How does a binder grip a surface that is greasy in one place and charged right beside it? This site on a bacterial acylphosphatase sets aromatic rings and prolines next to arginines and a loop of exposed backbone. The binder, a nanobody, faces the problem of covering the nonpolar groups without leaving the polar ones unpartnered.

Target sequence: MATTRAHIVVSGRVQGVFYRYSAVEEATRLGLSGWVKNLRDGRVEAVAEGERDAVERFVEWCRRGPPSAHVEKLDVDWEAPTGEFRGFETRY

Starting nanobody: EVQLVESGGGLVQAGGSLRLFCAASGFTVSGAIFAWLRQAPGKRREWVALILADDSLWYADSVKDRFTISRDNAKNTVSLQMNSLKPEDTAIYFCARDGRNEEVLWGQGTQVTVSS

Backbone model:
């Protein structure tokens, strides 16, 4: 089973629209670990780690977000997994 | 103190109507994004309705044309009018607001039970 890690940055109307809450729910459903946070410049940043198909599904979800969000751009960098995370949580 | 309190739930016959209320304290409802979500026994919490900052509305397909979300700035409430209720609508209904730099603010939930 291939484990991978994605570093994701989301641009658009993505803060204050339930994006972080929805990301935690989706990543948890997919069995992923990592985190999501709001950046001071208005973007959302996430790191997701786990089984490759699950991480790919999470990235695809990030392109849409919750119904309240309007995603304009998604930047994804694939990285070597570290195994450092337990569960998926919001960071501040 | 900032909080949301839901009310208006109860037991209703299939085909009936209920109106849920979400009262905000510690902040105003105008310009904020609110959601109603629900959780049925043994199921995941799901989106029901959203009212955006500009009063644009979104509804889940399962409730479209039966439910109406609205904002009352004078009473500082958000409400959910539920018509043509079905047993499948039975759930705990939650009101929520995303705080941008805070955790989502949740109410405690109100039970809606629709009997056949």
């Amino acid at each position: 089973m291939a484990t991978t890690r994605a570093h994701i940055v989301v641009s658009g109307r993505v803060q204050g629209v339930f994006y972080r809450y929805s990301a935690v729910e989706e990543a948890t459903r997919l069995g992923l670990s990592g985190w999501v946070k709001n950046l001071r410049d208005g973007r959302v940043e996430a790191v997701a780690e786990g089984e490759r198909d699950a991480v790919e599904r999470f990235v695809e979800w990030c392109r849409r977000g919750p119904p309240s969000a309007h995603v304009e751009k998604l930047d994804v960098d694939w990285e070597a997994p570290t195994g450092e995370f337990r569960g998926f949580e919001t960071r501040y | 103190e900032v909080q949301l309190v839901e009310s208006g739930g109860g037991l209703v016959q299939a085909g009936g109507s209920l109106r849920l209320f979400c009262a905000a304290s510690g902040f105003t409802v105008s310009g904020a994004i609110f959601a109603w979500l629900r959780q049925a026994p043994g199921k995941r919490r799901e989106w029901v309705a959203l009212i955006l900052a500009d009063d644009s509305l979104w509804y889940a397909d399962s409730v479209k044309d039966r439910f109406t979300i609205s904002r009352d700035n004078a009473k500082n409430t958000v409400s959910l009018q539920m018509n043509s209720l079905k047993p499948e609508d039975t759930a705990i209904y939650f009101c929520a607001r995303d705080g941008r730099n805070e955790e989502v603010l949740w109410g405690q939930g109100t039970q809606v039970t629709v009997s056949s």

All structures and outcomes here are computed predictions, judged at the interface, rather than measurements. Numbering runs sequentially along each chain, without an antibody scheme, and residues belong to the binder unless marked as the target's.

## Candidate 1

Is my colleague right that L52Y, A96K, R97G and D98N weaken the starting design's predicted binding? Yes, greatly, and the starting design stays.

The variant cannot be placed reliably, so only the old contacts offer clues. A96 lies against target F18, while D98 hydrogen-bonds to the backbone of target V17 and F18 and forms a salt bridge with target R20. Lysine may crowd the ring and asparagine gives up the charge, but neither is tested alone.

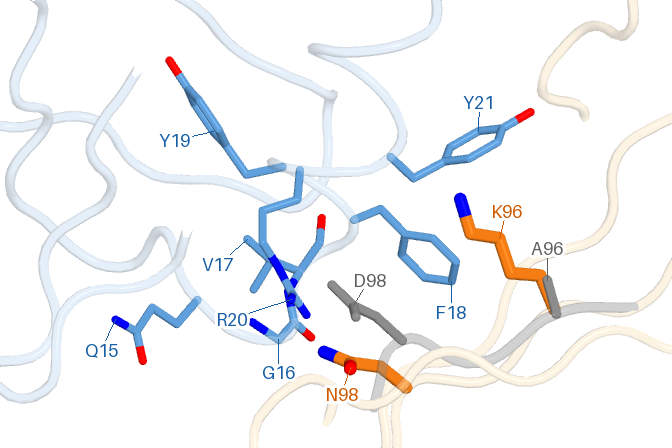
D98N and A96K, overlaid on the earlier pose near target F18 and R20, with old side chains gray, new ones orange and target residues blue. In every panel, a dashed line is a polar contact in that particular model; the text follows the consensus of the predictions, so the two can differ.

## Candidate 2

Do L50T and E102T hurt predicted binding? Yes, badly, and both are dropped.

L50 rests against target F18, P67 and S68, whereas the shorter, more polar threonine only grazes that phenylalanine. Position 102 loses its backbone hydrogen bond to target R20. W47 and V104 also lose aromatic contacts, suggesting a wider loosening of the nonpolar patch.

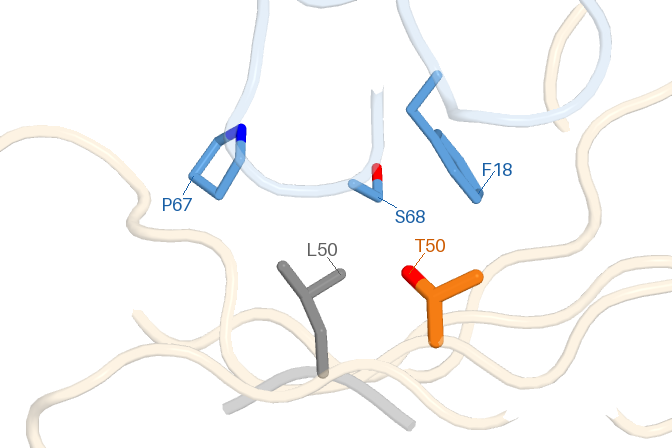
L50T beside target F18, P67 and S68.

## Candidate 3

Does the R100Q, N101E variant outperform the running best in predicted binding? No, they perform alike, so nothing changes.

Glutamine loses arginine's hydrogen bond to target Q15 but still lies against it, and keeps the backbone bonds to target R20 and N38. Position 101 remains peripheral. The arginine's charge appears dispensable.

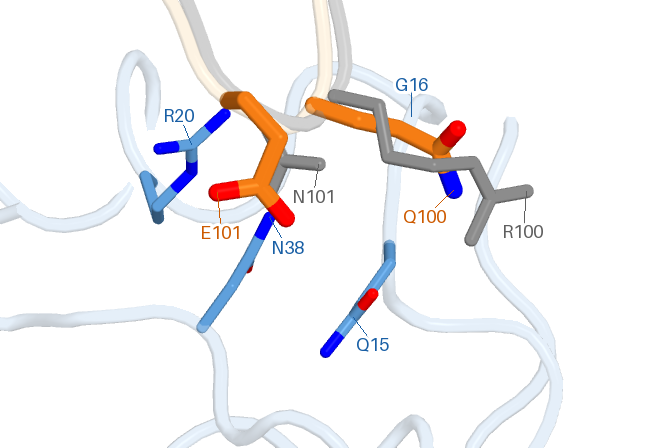
R100Q and N101E with target Q15, R20 and N38.

## Candidate 4

What is the call on I33L, D98E, R100N and E102K: keep, cut or indifferent? Cut; predicted binding worsens.

E98 preserves the aspartate's contacts, and L33 adds target V17. However, N100 loses hold of target Q15, R20 and N38, and K102 loses the backbone bond to target R20. These losses along the CDR3 loop are a plausible cause.

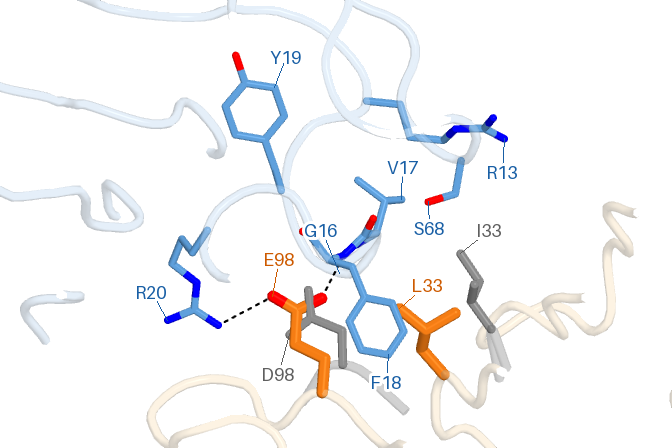
D98E and I33L near target V17, F18 and R20.

## Candidate 5

Could T28A and I33V give a tighter modelled hold on the target? Yes, and both enter the running best.

Position 28 has no stable contact before or after, and valine, one carbon smaller than isoleucine, meets the same target F18. The contacts do not explain the gain.

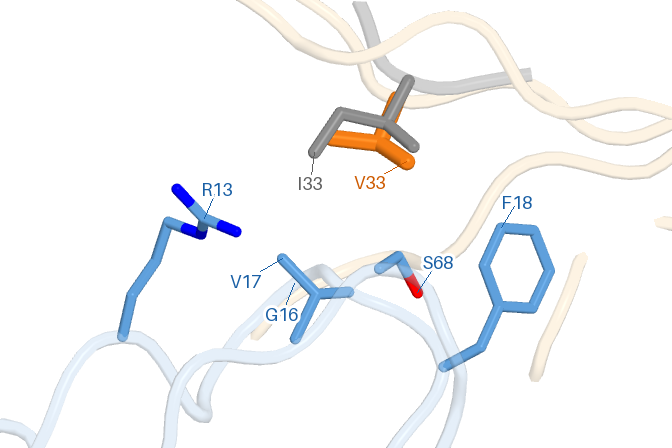
I33V beside target V17 and F18.

## Candidate 6

Briefly, what do A35Y, L50Q, W58S and E102L do to predicted binding? They impair it severely and are discarded.

No dependable complex emerges. In the running best, A35, L50 and W58 together cover target F18 and P67, and the E102 backbone bonds to target R20. A bulky tyrosine could overfill that space, while glutamine and serine would offer less nonpolar cover.

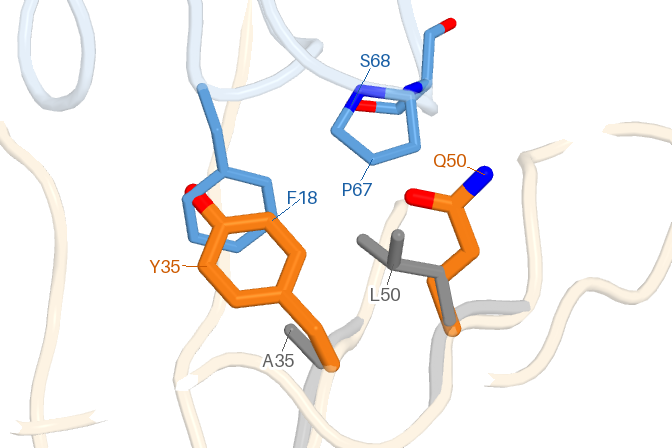
L50Q and A35Y, overlaid on the earlier pose near target F18, P67 and S68.

## Candidate 7

Is it true, as my colleague thinks, that the W58L, A96K variant is predicted to bind more poorly than the running best? Yes, far more poorly, so it is set aside.

Its position on the target is uncertain. It replaces both the broad ring against target P67 and the methyl group against target F18. Both candidates with K96 fare this way, hinting that a long, charged side chain fits badly there.

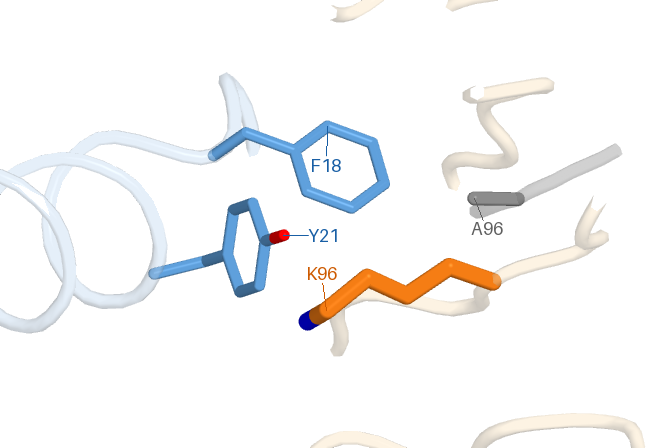
A96K beside target F18 and Y21.

## Candidate 8

Do A35V, W58S, R97I and R100E hurt modelled binding? Yes, greatly, and none is kept.

S58 no longer reaches target P67, E100 leaves target Q15, and position 97 stays marginal. V35 still meets target F18, but W47 and L50 lose that ring. The larger valine or the missing tryptophan may upset the packing around it.

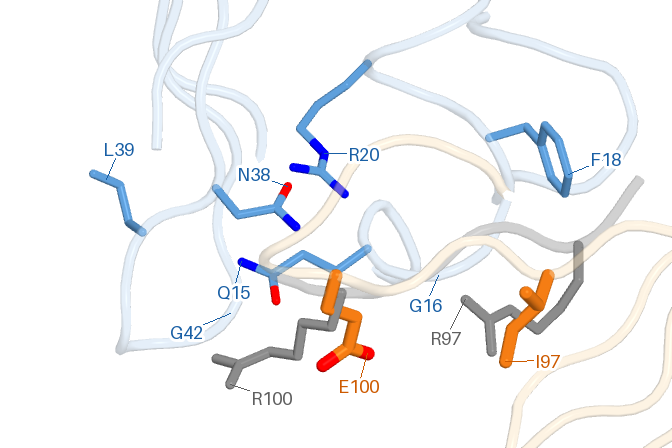
R100E and R97I with target Q15, F18, R20 and N38.

## Candidate 9

Is the R100E, E103G variant predicted to outperform the running best? No, they bind about equally in the model, and the running best stands.

Packing against target Q15 and Y92 disappears and several other contacts shift, yet E100 keeps a backbone bond to target R20, and G103 one to target Y92. These positions may work mainly through their backbone, making R100E an unlikely sole cause of the previous loss.

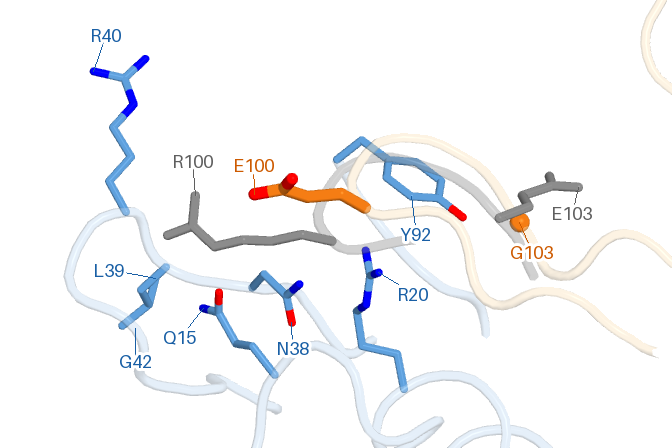
R100E and E103G near target Q15, R20 and Y92.

## Candidate 10

Keep, cut or indifferent on A35L, L52F, D98S and R100I? Cut; computed binding is weaker.

S98 still hydrogen-bonds to the target's loop backbone but cannot form the salt bridge with target R20. L35 stays on target F18, F52 adds target R13, and I100 keeps only its backbone bonds. W47 and V104 slip off target Y21. The lost charge pair and shifted packing may outweigh the new contacts.

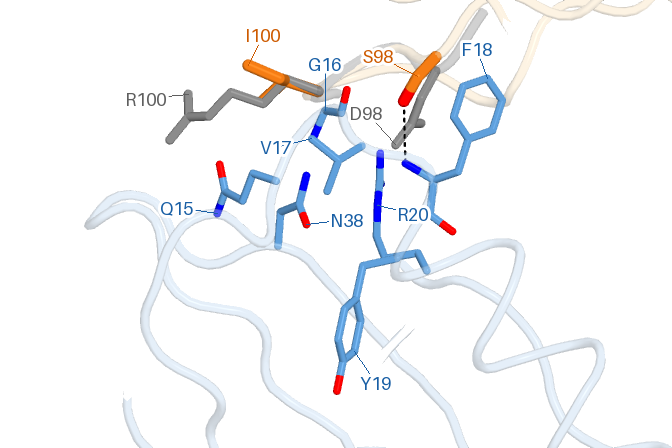
D98S and R100I with target G16, F18, R20 and N38.

## Candidate 11

Could F34L and N101F tighten the predicted hold? No, it stays similar, and neither is adopted.

Position 34 scarcely meets the target either way. F101 gains packing against target N38, L39 and R40, but other contacts come and go, with L50 leaving target P67. The changes may simply cancel.

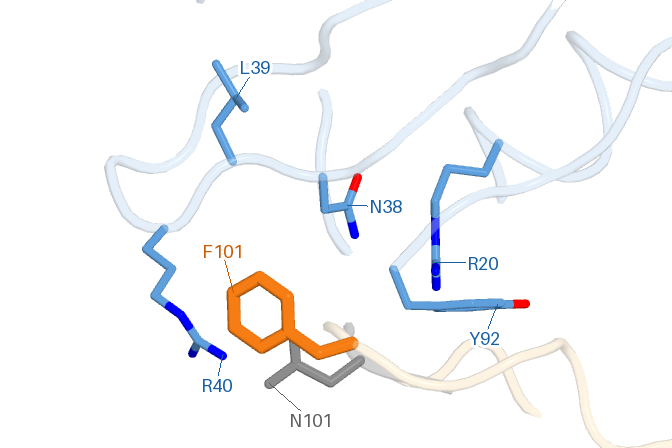
N101F beside target N38, L39 and R40.

## Candidate 12

In short, how do V33I, G99L, E102D and E103A affect predicted binding? Hardly at all, so the running best remains.

I33 adds target V17 to its contacts. Positions 99 and 102 retain backbone bonds to target R20, as does 103 to target Y92, though its packing goes. Such bonds need no particular side chain, which probably explains the tolerance.

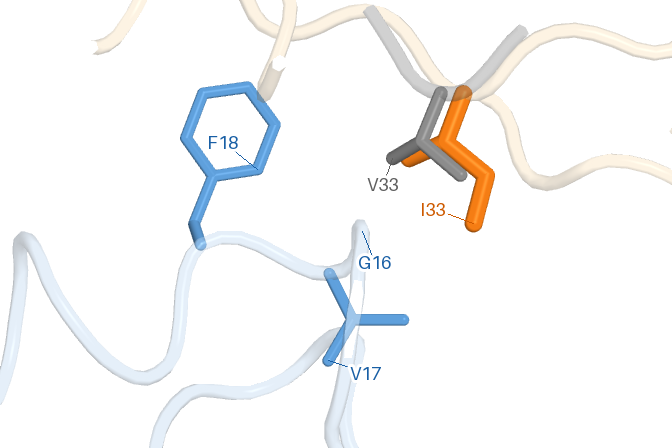
V33I near target G16, V17 and F18.

## Candidate 13

Is my colleague right to expect poorer binding from E102Y and E103M? No, predicted binding is comparable, though neither is carried forward.

Y102 keeps the backbone bond to target R20, while M103 loses its bond to target Y92 and now only brushes it. Neither acid, nor that edge contact, seems essential.

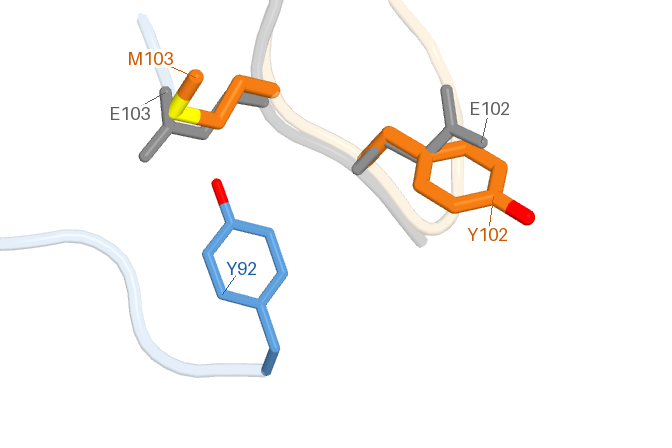
E102Y and E103M beside target Y92.

## Candidate 14

Do G99R and R100V hurt predicted binding? No, they help, and both join the running best.

R99 keeps glycine's backbone bond to target R20. V100 still lies against target Q15, but its backbone bonds to target R20 and N38 are absent in this model. No new contact accounts for the gain; replacing a flexible glycine and adding a branched valine might steady the loop.

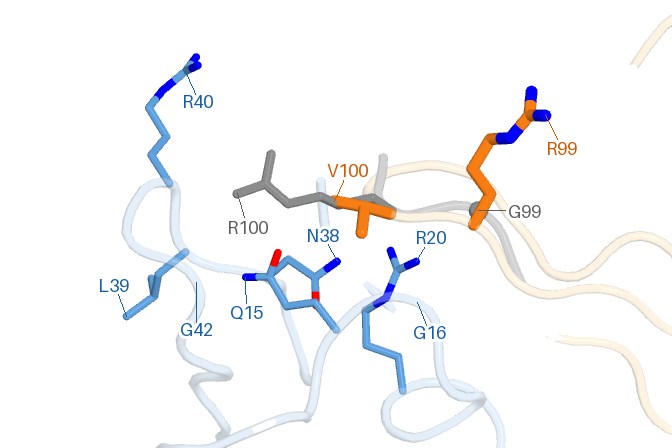
R100V and G99R with target Q15, R20 and N38.

## Candidate 15

Does the L52Y, R97G, D98T, R99P variant beat the running best in modelled binding? No, it falls far short and is dropped.

Y52 gains contacts with target R13 and P67, and position 97 stays marginal. But T98 loses the salt bridge and both bonds to the target's backbone, and P99 loses the bond to target R20. Undoing this polar network probably costs more than tyrosine adds.

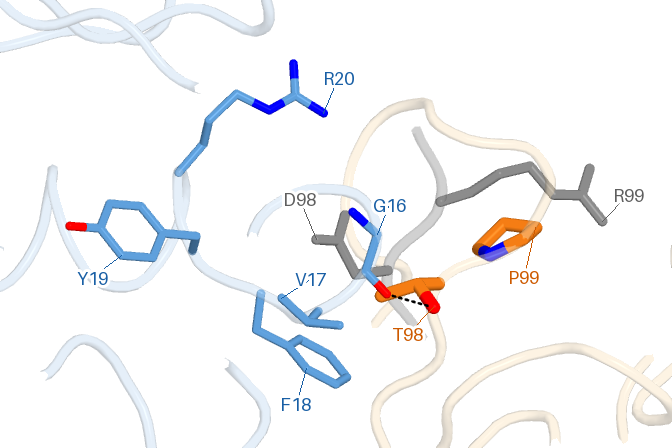
D98T and R99P near target V17, F18 and R20.

## Candidate 16

What is the call on V33L, F34I, L52F and E103G: keep, cut or indifferent? Keep; predicted binding improves, making this the running best.

L33 and F52 bring larger nonpolar side chains to the same partners, target V17 and F18 for the first and target S68 for the second. I34 and G103 make little or no contact. W47 gains target P66, while L50 leaves target F18. Better filling is plausible, but no single substitution can take the credit.

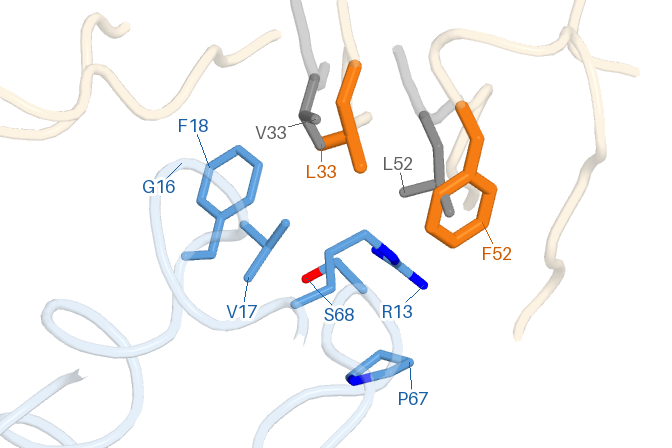
V33L and L52F with target V17, F18 and S68.

## Candidate 17

Could L33V, F52H, R97Y and D98N give a tighter predicted hold? No, a far looser one, and they are rejected.

H52 hydrogen-bonds to target R13 and G16, V33 stays on target F18, and Y97 remains marginal. N98, though close to aspartate in shape, loses the salt bridge and the bonds to the target's backbone. The new polar contacts apparently cannot compensate.

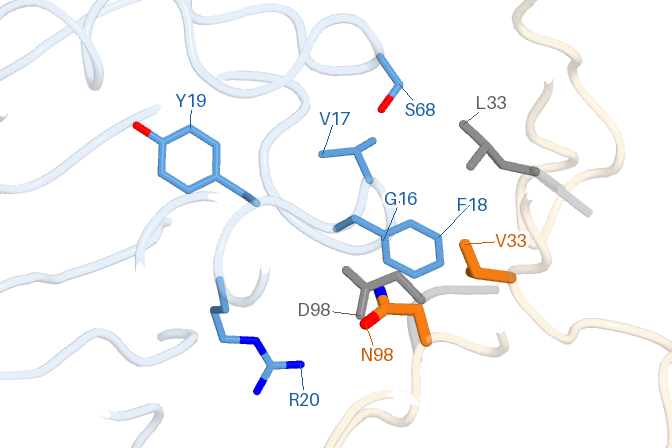
D98N and L33V near target G16, V17, F18 and R20.

## The resulting design

Which design comes out ahead? Candidate 16 does, with far better predicted binding than the start. It carries T28A, I33L, F34I, L52F, G99R, R100V and E103G.

Final sequence: EVQLVESGGGLVQAGGSLRLFCAASGFAVSGALIAWLRQAPGKRREWVALIFADDSLWYADSVKDRFTISRDNAKNTVSLQMNSLKPEDTAIYFCARDRVNEGVLWGQGTQVTVSS

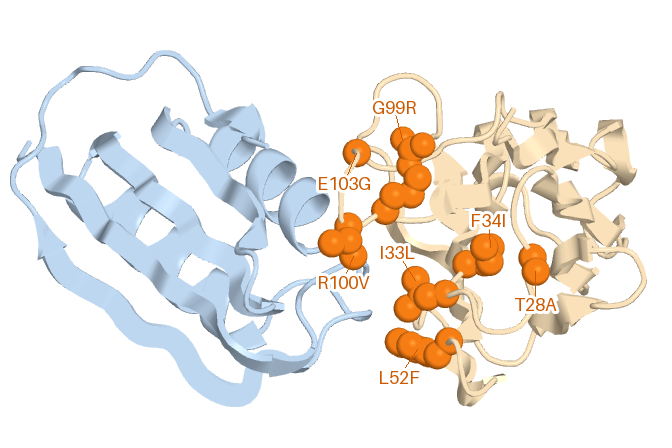
The final complex, with the target pale blue, the binder pale orange and side chains that differ from the start as orange spheres.

## What this target wants

What do the predictions favor? First comes nonpolar cover for target F18, Y21 and P67: small alanines at 35 and 96, aliphatic side chains at 33, 50 and 104, and tryptophans at 47, 58 and 106. Leucine or phenylalanine at 52 covers target S68. Next comes aspartate at 98, which engages both the target's loop backbone and target R20. Positions 99 to 103 accept varied side chains, probably because they act largely through their backbone, with R99 and V100 a favored pair.

What do they disfavor? Every candidate that removes the charge at 98, enlarges 35 or 96, makes 50 polar or shrinks 58 has weaker predicted binding. Those substitutions always come with others, so individual blame is an inference, but they are the ones to avoid, even when new contacts appear at the rim.